# Side-chain changes in a nanobody against a Vitreoscilla HAD-hydrolase

The target is a HAD-hydrolase from Vitreoscilla: MAYQAVFFDIDDTLLNFGQSGKRALQQTFADYELLWDEQAQTVFTELNDGLWAKQKQGLMKVHEVINSRFGLFFEAMNWQDLDATAVTLSHQNNLSQQSVLEHGALELVQQVSATRPIYAASNSMLALQTKRLNQAQLLPYFTDLYISSDIGYEKPDARFFETCLQRSGLAADEVLFVGDSVEADMVGALNSGMDMCWYNPKQNHLHVDIEPTYQISALSQLLQYL

The starting nanobody, numbered sequentially rather than by an antibody scheme: QVQLQESGGGLVQPGGSLRLSCAASGRSFSIFKTSWFRQAPGKEREFVAVADWRRGYTFYADSVQGRFTVSRDDAKNTVYLQMNSLKPEDTAVYYCAIAAADPSGPKDSYWGQGTQVTVSS

Here is the predicted structure of the unmutated complex.
């Protein structure tokens, strides 16, 4: 057995975050009867992308992005009499109900967990990802969840990976990390001494000096390396 | 290696109750998560229940919600699935899986051998 355990990223590896995020945001705006026209979409996208860029640079935590973006957005649109905290909670709830699986994810998780423990490793909120994994019928297969809001550090920070290895009791060379993000998953896992399988269904080009241990375009292809 | 043993299965009439137990041989670890699955003949294995005892959440499949309950006896290193108001559709082999921390080793997952539940009139 090449690996004693597999660490899986969640968003855009096992769950399709793009579709989930769009549906949840649309539902939240509908719930509050907020205008979701071209201007609103542009302002929100630019603001949200900027906050996540700061998060990737380590200048903000995930929970800070999530808890501030609606307030900043309403201010930018000059929309008044809205409770940004309430809207944030509603959006997180809507997102938890949008658990669209990546193709082949359930079958893969079932097969891999039958032979070794699997762990989730995600930059997110613990309550959200627990609910989404449950909705997608993935939760029972995971030995444990390592979510940045609970870990206290975020990928690609080495301390995230060190904490996950410490809590699982595994050495870095015993783990295959599977993820889609070059910056969060590939850089973080490889710099921490883990082998890394890059899930790249859109066949993006790699523009960094680090190379993944494996690359797959369909989740079922992971099985050949286990 | 530690093994899990399910017990408490058997034949029961519709509307009846059974309590499944899943006990670990040995005393060297603490169970922090429990999952129950079932597999009917000719069907895929399906989720029944999951409980995370450290974080305090429990989820059930829609088909068993309100009828099945998971619990844990820490002193016995045993987890339970209480099954009430049983239906013929609940007929299956039931499996437990646990995640546990061994004081001398890493966290690990263990799967039971399965116990048959048959609900028929």
């Amino acid at each position: 057995m090449a690996y004693q355990a597999v660490f899986f990223d969640i968003d855009d590896t096992l769950l399709n975050f793009g579709q989930s995020g769009k549906r949840a945001l649309q539902q939240t705006f509908a719930d509050y009867e907020l205008l979701w026209d071209e201007q609103a979409q542009t302002v929100f996208t630019e603001l949200n992308d900027g906050l996540w860029a700061k998060q990737k640079q380590g200048l903000m935590k995930v929970h800070e992005v999530i808890n501030s973006r609606f307030g900043l957005f309403f201010e930018a649109m000059n929309w008044q009499d809205l409770d940004a905290t309430a809207v944030t909670l509603s959006h997180q709830n809507n997102l938890s109900q949008q658990s669209v699986l990546e193709h082949g994810a359930l079958e893969l998780v079932q097969q891999v967990s039958a032979t070794r423990p699997i762990y989730a490793a995600s930059n997110s909120m613990l309550a959200l990802q627990t609910k989404r994994l449950n909705q997608a019928q993935l939760l029972p297969y995971f030995t444990d969840l390592y979510i940045s809001s609970d870990i206290g550090y975020e990928k690609p920070d080495a301390r995230f990976f060190e904490t996950c290895l410490q809590r699982s009791g595994l050495a870095a060379d015993e783990v295959l990390f599977v993820g889609d993000s070059v910056e969060a998953d590939m850089v973080g896992a490889l710099n921490s001494g883990m082998d890394m399988c890059w899930y790249n269904p859109k066949q993006n080009h790699l523009h960094v000096d680090i190379e993944p241990t494996y690359q797959i375009s369909a989740l079922s292809q992971l099985l050949q390396y286990l | 290696q530690v093994q899990l043993q399910e017990s408490g299965g058997g034949l029961v009439q519709p509307g009846g109750s059974l309590r499944l137990s899943c006990a670990a041989s040995g005393r060297s670890f603490s169970i922090f998560k429990t999952s129950w699955f079932r597999q009917a003949p000719g069907k895929e294995r399906e989720f029944v229940a999951v409980a995370d005892w450290r974080r305090g959440y429990t989820f059930y499949a829609d088909s068993v919600q309100g009828r099945f309950t998971v619990s844990r006896d820490d002193a016995k290193n045993t987890v339970y699935l209480q099954m009430n108001s049983l239906k013929p559709e609940d007929t299956a082999v039931y499996y437990c899986a646990i995640a546990a921390a061994d004081p001398s080793g890493p966290k690990d997952s263990y799967w039971g051998q399965g116990t048959q539940v048959t609900v028929s009139s």

All structures here are predicted, and every binding outcome is computed from them rather than measured.

## CDR2 and its neighbouring loops

The first design combines K33H in CDR1 with R55Y and Y57F in CDR2, and it is predicted to weaken binding greatly. No reliable bound structure emerges, so we can only ask what the old residues were doing. K33 hydrogen-bonds to the target backbone at L139 and F142, while Y57 rests on target T130. R55 pairs with target D144 and D150, hydrogen-bonds to the L145 backbone and lies against L126. Tyrosine cannot replace those salt bridges, though any of the substitutions could share the blame.

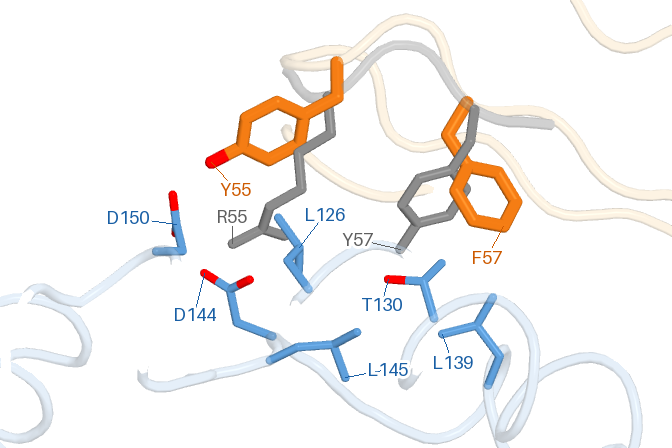
R55Y and Y57F are laid onto the starting pose near target L126, T130, D144 and D150, with old side chains gray, new ones orange and target residues blue. Dashes in these pictures mark polar contacts in a single prediction; some don't hold up in repeat predictions, and the text doesn't count them.

Next comes R55L alone, which is expected to reduce affinity sharply. Again the nanobody finds no convincing position. Leucine might suit target L126, but it offers nothing to the carboxylates of D144 and D150 or to the L145 backbone. The likely lesson is that this spot needs a charged hydrogen-bond donor as well as a greasy stem.

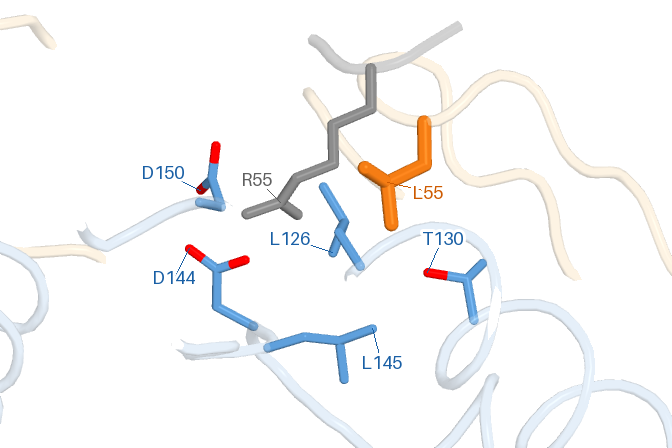
R55L is shown with target L126, D144, L145 and D150.

D52F in CDR2, together with P106R and K107I in CDR3, plainly outperforms the start in silico. D52 sat close to target D144, acid against acid; phenylalanine removes that repulsion and packs on L139. Where P106 touched target G169, arginine reaches E174 for a salt bridge. I107 gives up the lysine's bridge to D144 but rests on S168 and keeps the backbone hydrogen bond to it. Relieving the charge conflict is an attractive explanation, although the contributions cannot be separated. All three substitutions carry forward into the new baseline.

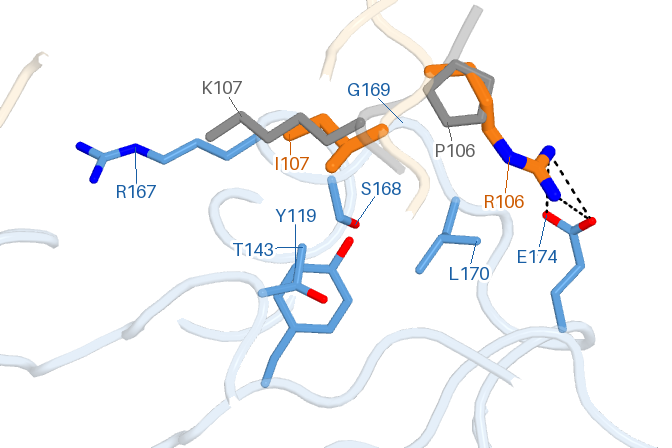
K107I and P106R are shown with target R167, S168, G169 and E174.

Combining R55W with the CDR3 substitutions A99Q and I107M is predicted to be very damaging. Without a trustworthy complex, the new contacts are unknown. Tryptophan removes the charge facing target D144 and D150, glutamine adds bulk where A99 fits against T143, and methionine replaces the branched side chain on S168. The lost charge is the natural suspect, given R55L.

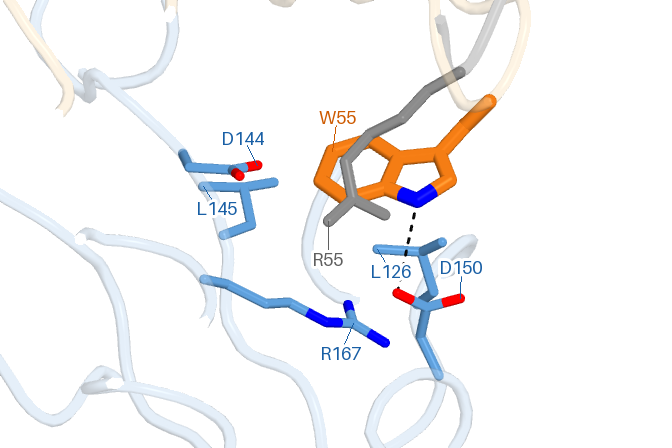
R55W is shown with target L126, D144, D150 and R167.

The design carrying F52W, I107Y and D108K underperforms the baseline by a wide margin in silico. Its placement on the target is uncertain. Larger rings may crowd the spots where F52 meets target L139 and I107 meets S168. D108 only grazes target P117, so its contacts say little about the effect of reversing its charge.

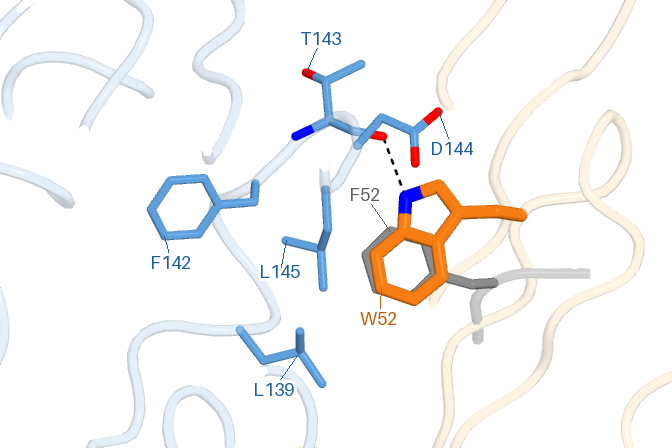
F52W is shown with target L139, F142, T143 and D144.

Together, F52I, Y57F and R106Q are expected to hurt considerably. This design also lacks a dependable pose. Isoleucine may not reach target L139 as the ring does, and glutamine cannot keep the salt bridge to E174. Y57F removes only a hydroxyl from a side chain lying on target L126 and T130, and its own effect remains unresolved.

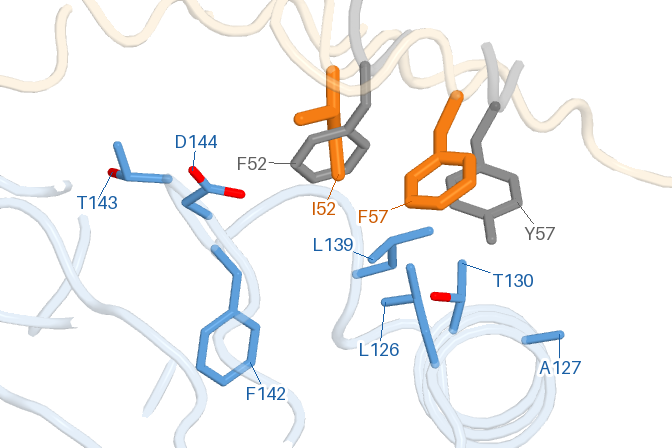
Y57F and F52I are shown with target L126, T130, L139 and D144.

## CDR3 and the rim of the interface, with CDR2 alongside

With R55G, R106P and I107R, predicted binding weakens drastically. No bound arrangement is well supported. Glycine strips away the side chain serving target L126, D144 and D150, and proline gives up the pairing with E174. Arginine at 107 restores a positive charge where the start had one, but that is not enough to offset the rest.

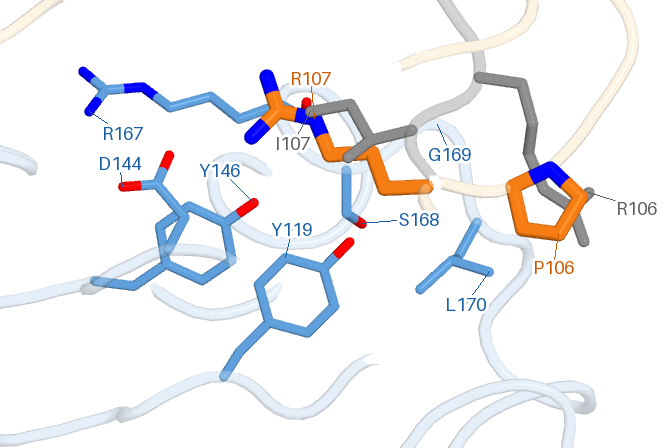
I107R and R106P are laid onto the baseline pose near target D144, R167, S168 and G169.

R55L alone, now on the current baseline, is predicted to weaken binding severely. This time there is a structure to read. Leucine packs against target L126 and L145, but the salt bridges to D144 and D150 and the hydrogen bond to L145 disappear. The nanobody's R54 picks up D150, while its S35 and F37 lose their hold on target P140. Apparently neither the neighbouring arginine nor relief from the like charge of target R167 makes up for the loss.

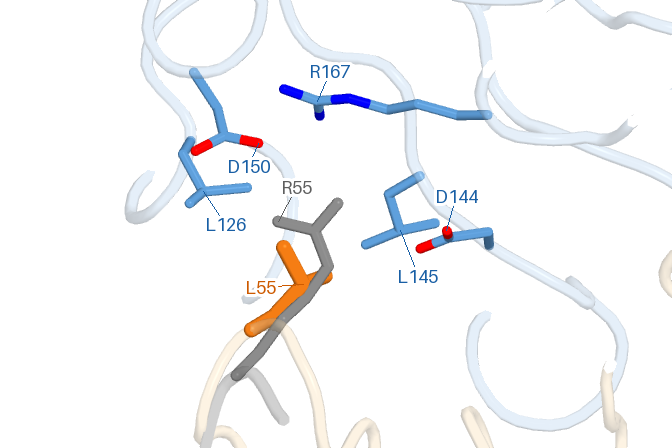
R55L is shown with target L126, D144, L145, D150 and R167.

D102S, a single substitution in CDR3, is expected to reduce affinity plainly. Neither aspartate nor serine touches the target consistently, so the contacts do not explain this. The aspartate may help shape the loop, but that is conjecture.

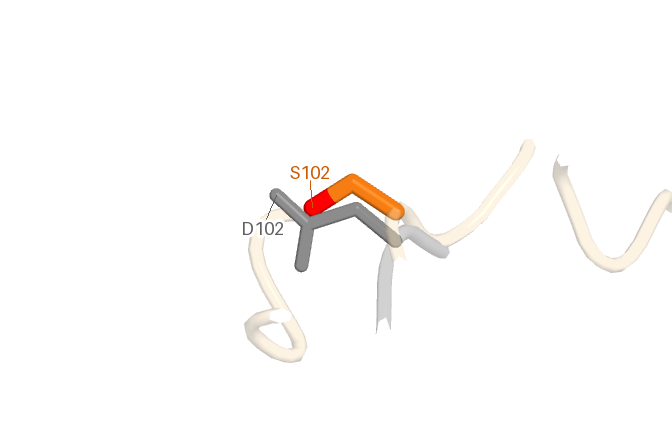
D102S is shown with no target residue close enough to be drawn.

Y57L with G105L and I107Y is predicted to be highly damaging. The complex is too uncertain to inspect. Leucine replaces the ring lying on target L126 and T130, and tyrosine adds bulk beside S168. G105 skims target R167, S168 and G169, and a side chain there could crowd them or restrict the loop's backbone. None can be singled out.

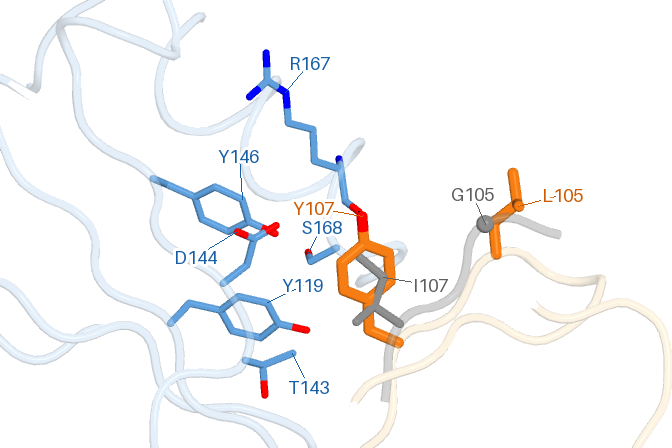
I107Y and G105L are shown with target Y119, D144, R167 and S168.

The combination of F32I in CDR1 with R55K and R106K is expected to enhance affinity clearly. K55 keeps the salt bridge to target D144 and the hydrogen bond to the L145 backbone, and packs on both L126 and L145. It no longer pairs with D150, but it also avoids the positive charge of R167. K106 still reaches target E174, while I32 only brushes T143 and D144, where F32 had packed on D144. Lysine seems to preserve the essential chemistry at 55, though credit belongs to the set. This becomes the baseline.

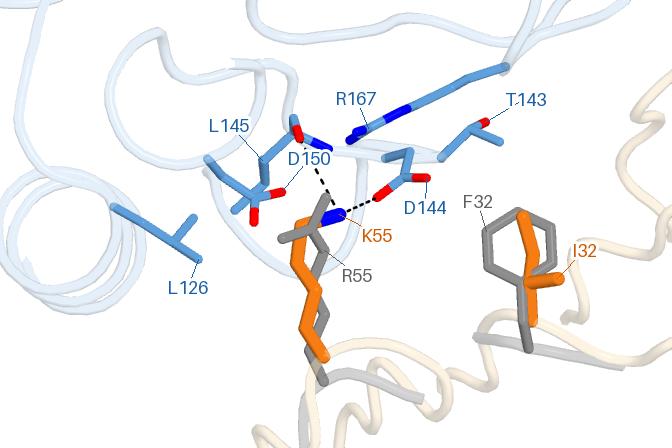
R55K and F32I are shown with target L126, T143, D144, L145 and D150.

## The surface from target L126 to L145

V50I in CDR2 is predicted to be tolerated, leaving binding about the same. Valine touches target L139 and P140, whereas isoleucine keeps only L139. The nanobody's K33 and F52 gain contact with target T143, and F47 shifts from P140 to N134, but S35 and F37 lose contacts with P140 and Y141. The extra carbon seems merely to redistribute the packing, and the baseline keeps valine.

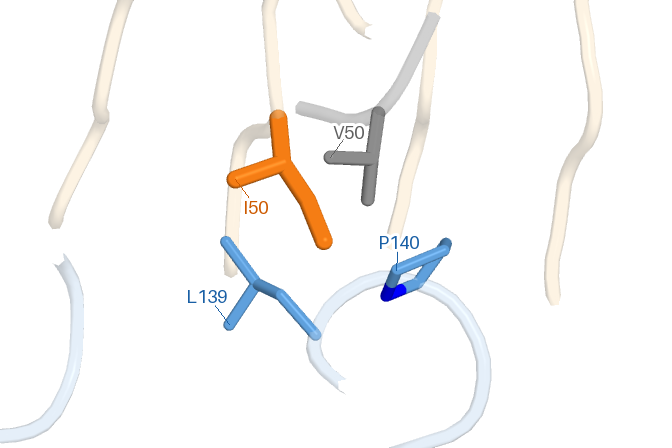
V50I is shown with target L139 and P140.

A design with K33N, V50E and S109Q underperforms badly in silico. It has no credible docked structure. Asparagine may be too short to reach the target backbone at P140 and F142 as K33 does, and glutamine changes the geometry of the hydrogen bond from S109 to T143. Glutamate would put a charge against nonpolar L139 and P140, which is probably costly.

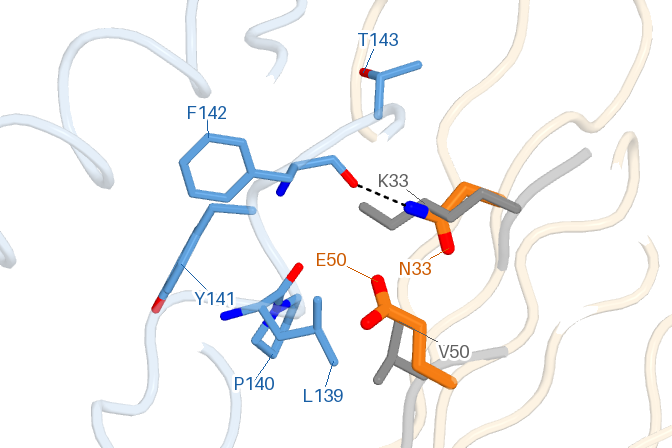
K33N and V50E are shown with target L139, P140, Y141 and F142.

I32M, G105D and K106N together are expected to hurt a great deal. M32 and D105 remain marginal contacts, like the residues they replace. N106 loses the salt bridge to target E174 and only grazes G169, and I107 loses its backbone hydrogen bond to S168. K55 regains D150 but leaves its packing on L145 and comes near R167. Making CDR3 more negative near target E174 is a plausible cause, though it is not tested in isolation.

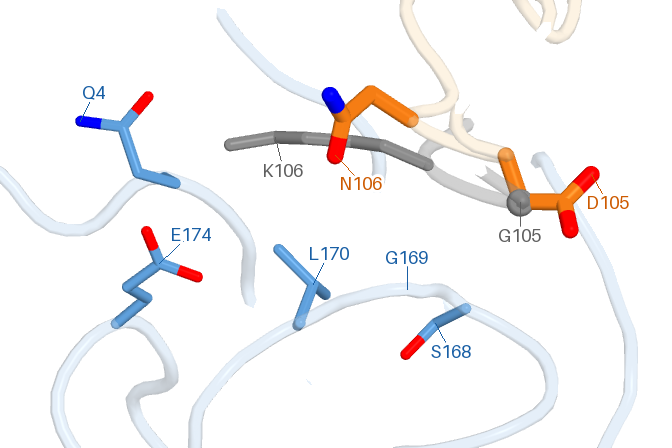
K106N and G105D are shown with target S168, G169 and E174.

Introducing K55L, F59N and G105R is predicted to weaken binding substantially. Leucine retains the packing on target L126 and L145 but loses the polar bonds, much as before. In CDR2, N59 hydrogen-bonds to target N134 yet abandons the phenylalanine's contacts with T130 and L139. R105 barely reaches the target, and the nanobody's S35 and F37 slip away from P140. A new hydrogen bond appears to be poor compensation for the lost charge and packing.

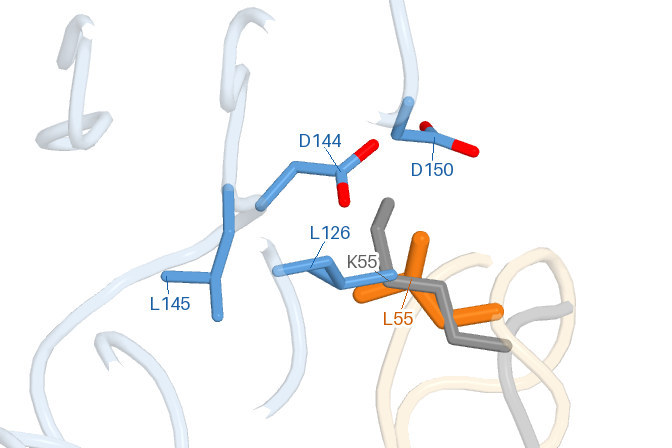
K55L is shown with target L126, D144, L145 and D150.

Y57I on its own is predicted to be clearly advantageous. Isoleucine lies on the same helical target residues as tyrosine, L126 and T130. Nearby, F52 gains contact with target D144 and K55 recovers its salt bridge to D150, while I107 loses its backbone hydrogen bond to S168. Perhaps the compact, branched side chain lets CDR2 settle more snugly. Leucine was tried here only alongside other substitutions, so the two cannot be ranked. Y57I joins the baseline.

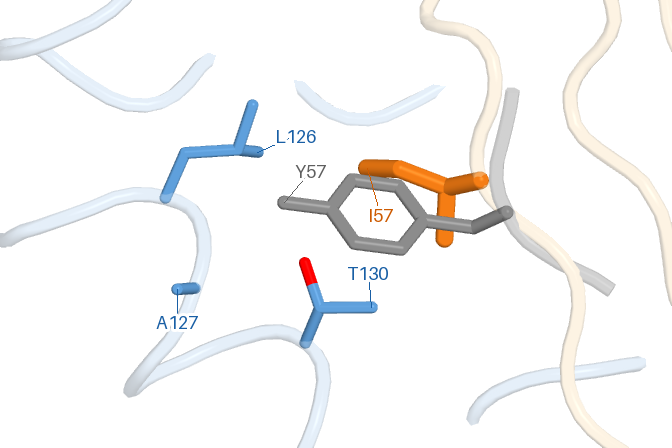
Y57I is shown with target L126, A127 and T130.

## The whole interface

The best design carries F32I, D52F, R55K, Y57I, P106K and K107I. It is expected to bind far more strongly than the start, and its interface is modelled with confidence.

Its sequence is: QVQLQESGGGLVQPGGSLRLSCAASGRSFSIIKTSWFRQAPGKEREFVAVAFWRKGITFYADSVQGRFTVSRDDAKNTVYLQMNSLKPEDTAVYYCAIAAADPSGKIDSYWGQGTQVTVSS

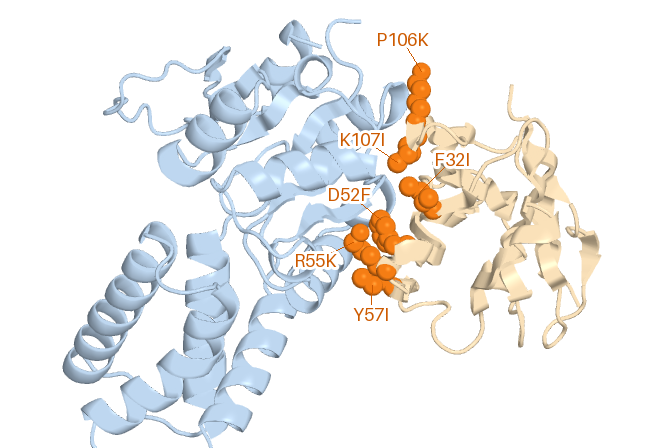
The final complex has the target in pale blue and the nanobody in pale orange, with side chains that differ from the start as orange spheres.

Above all, the predictions favor a long, positively charged side chain at nanobody position 55, pairing with target D144 and D150 and donating a hydrogen bond to the L145 backbone. Both lysine and arginine serve, and every design with a neutral residue there fares far worse.

Around that charge, they favor nonpolar packing: phenylalanine at 52 against target L139, D144 and L145, isoleucine at 57 on L126 and T130, and phenylalanine at 59 across T130, K131, N134 and L139. Target P140 is enclosed by the nanobody's V50 and framework F37 and F47, while K33 and S35 hydrogen-bond to its backbone. Valine and isoleucine do about equally well at 50.

In CDR3, the better designs have isoleucine at 107 against target S168 and a positive residue at 106, although its bridge to E174 is not among the final model's main contacts. D102 is worth retaining despite making no steady contact.

The predictions argue most firmly against neutralizing position 55. On the weaker evidence of combined substitutions, they also disfavor an acid at 50 or 52, larger rings at 52 or 107, and replacing G105.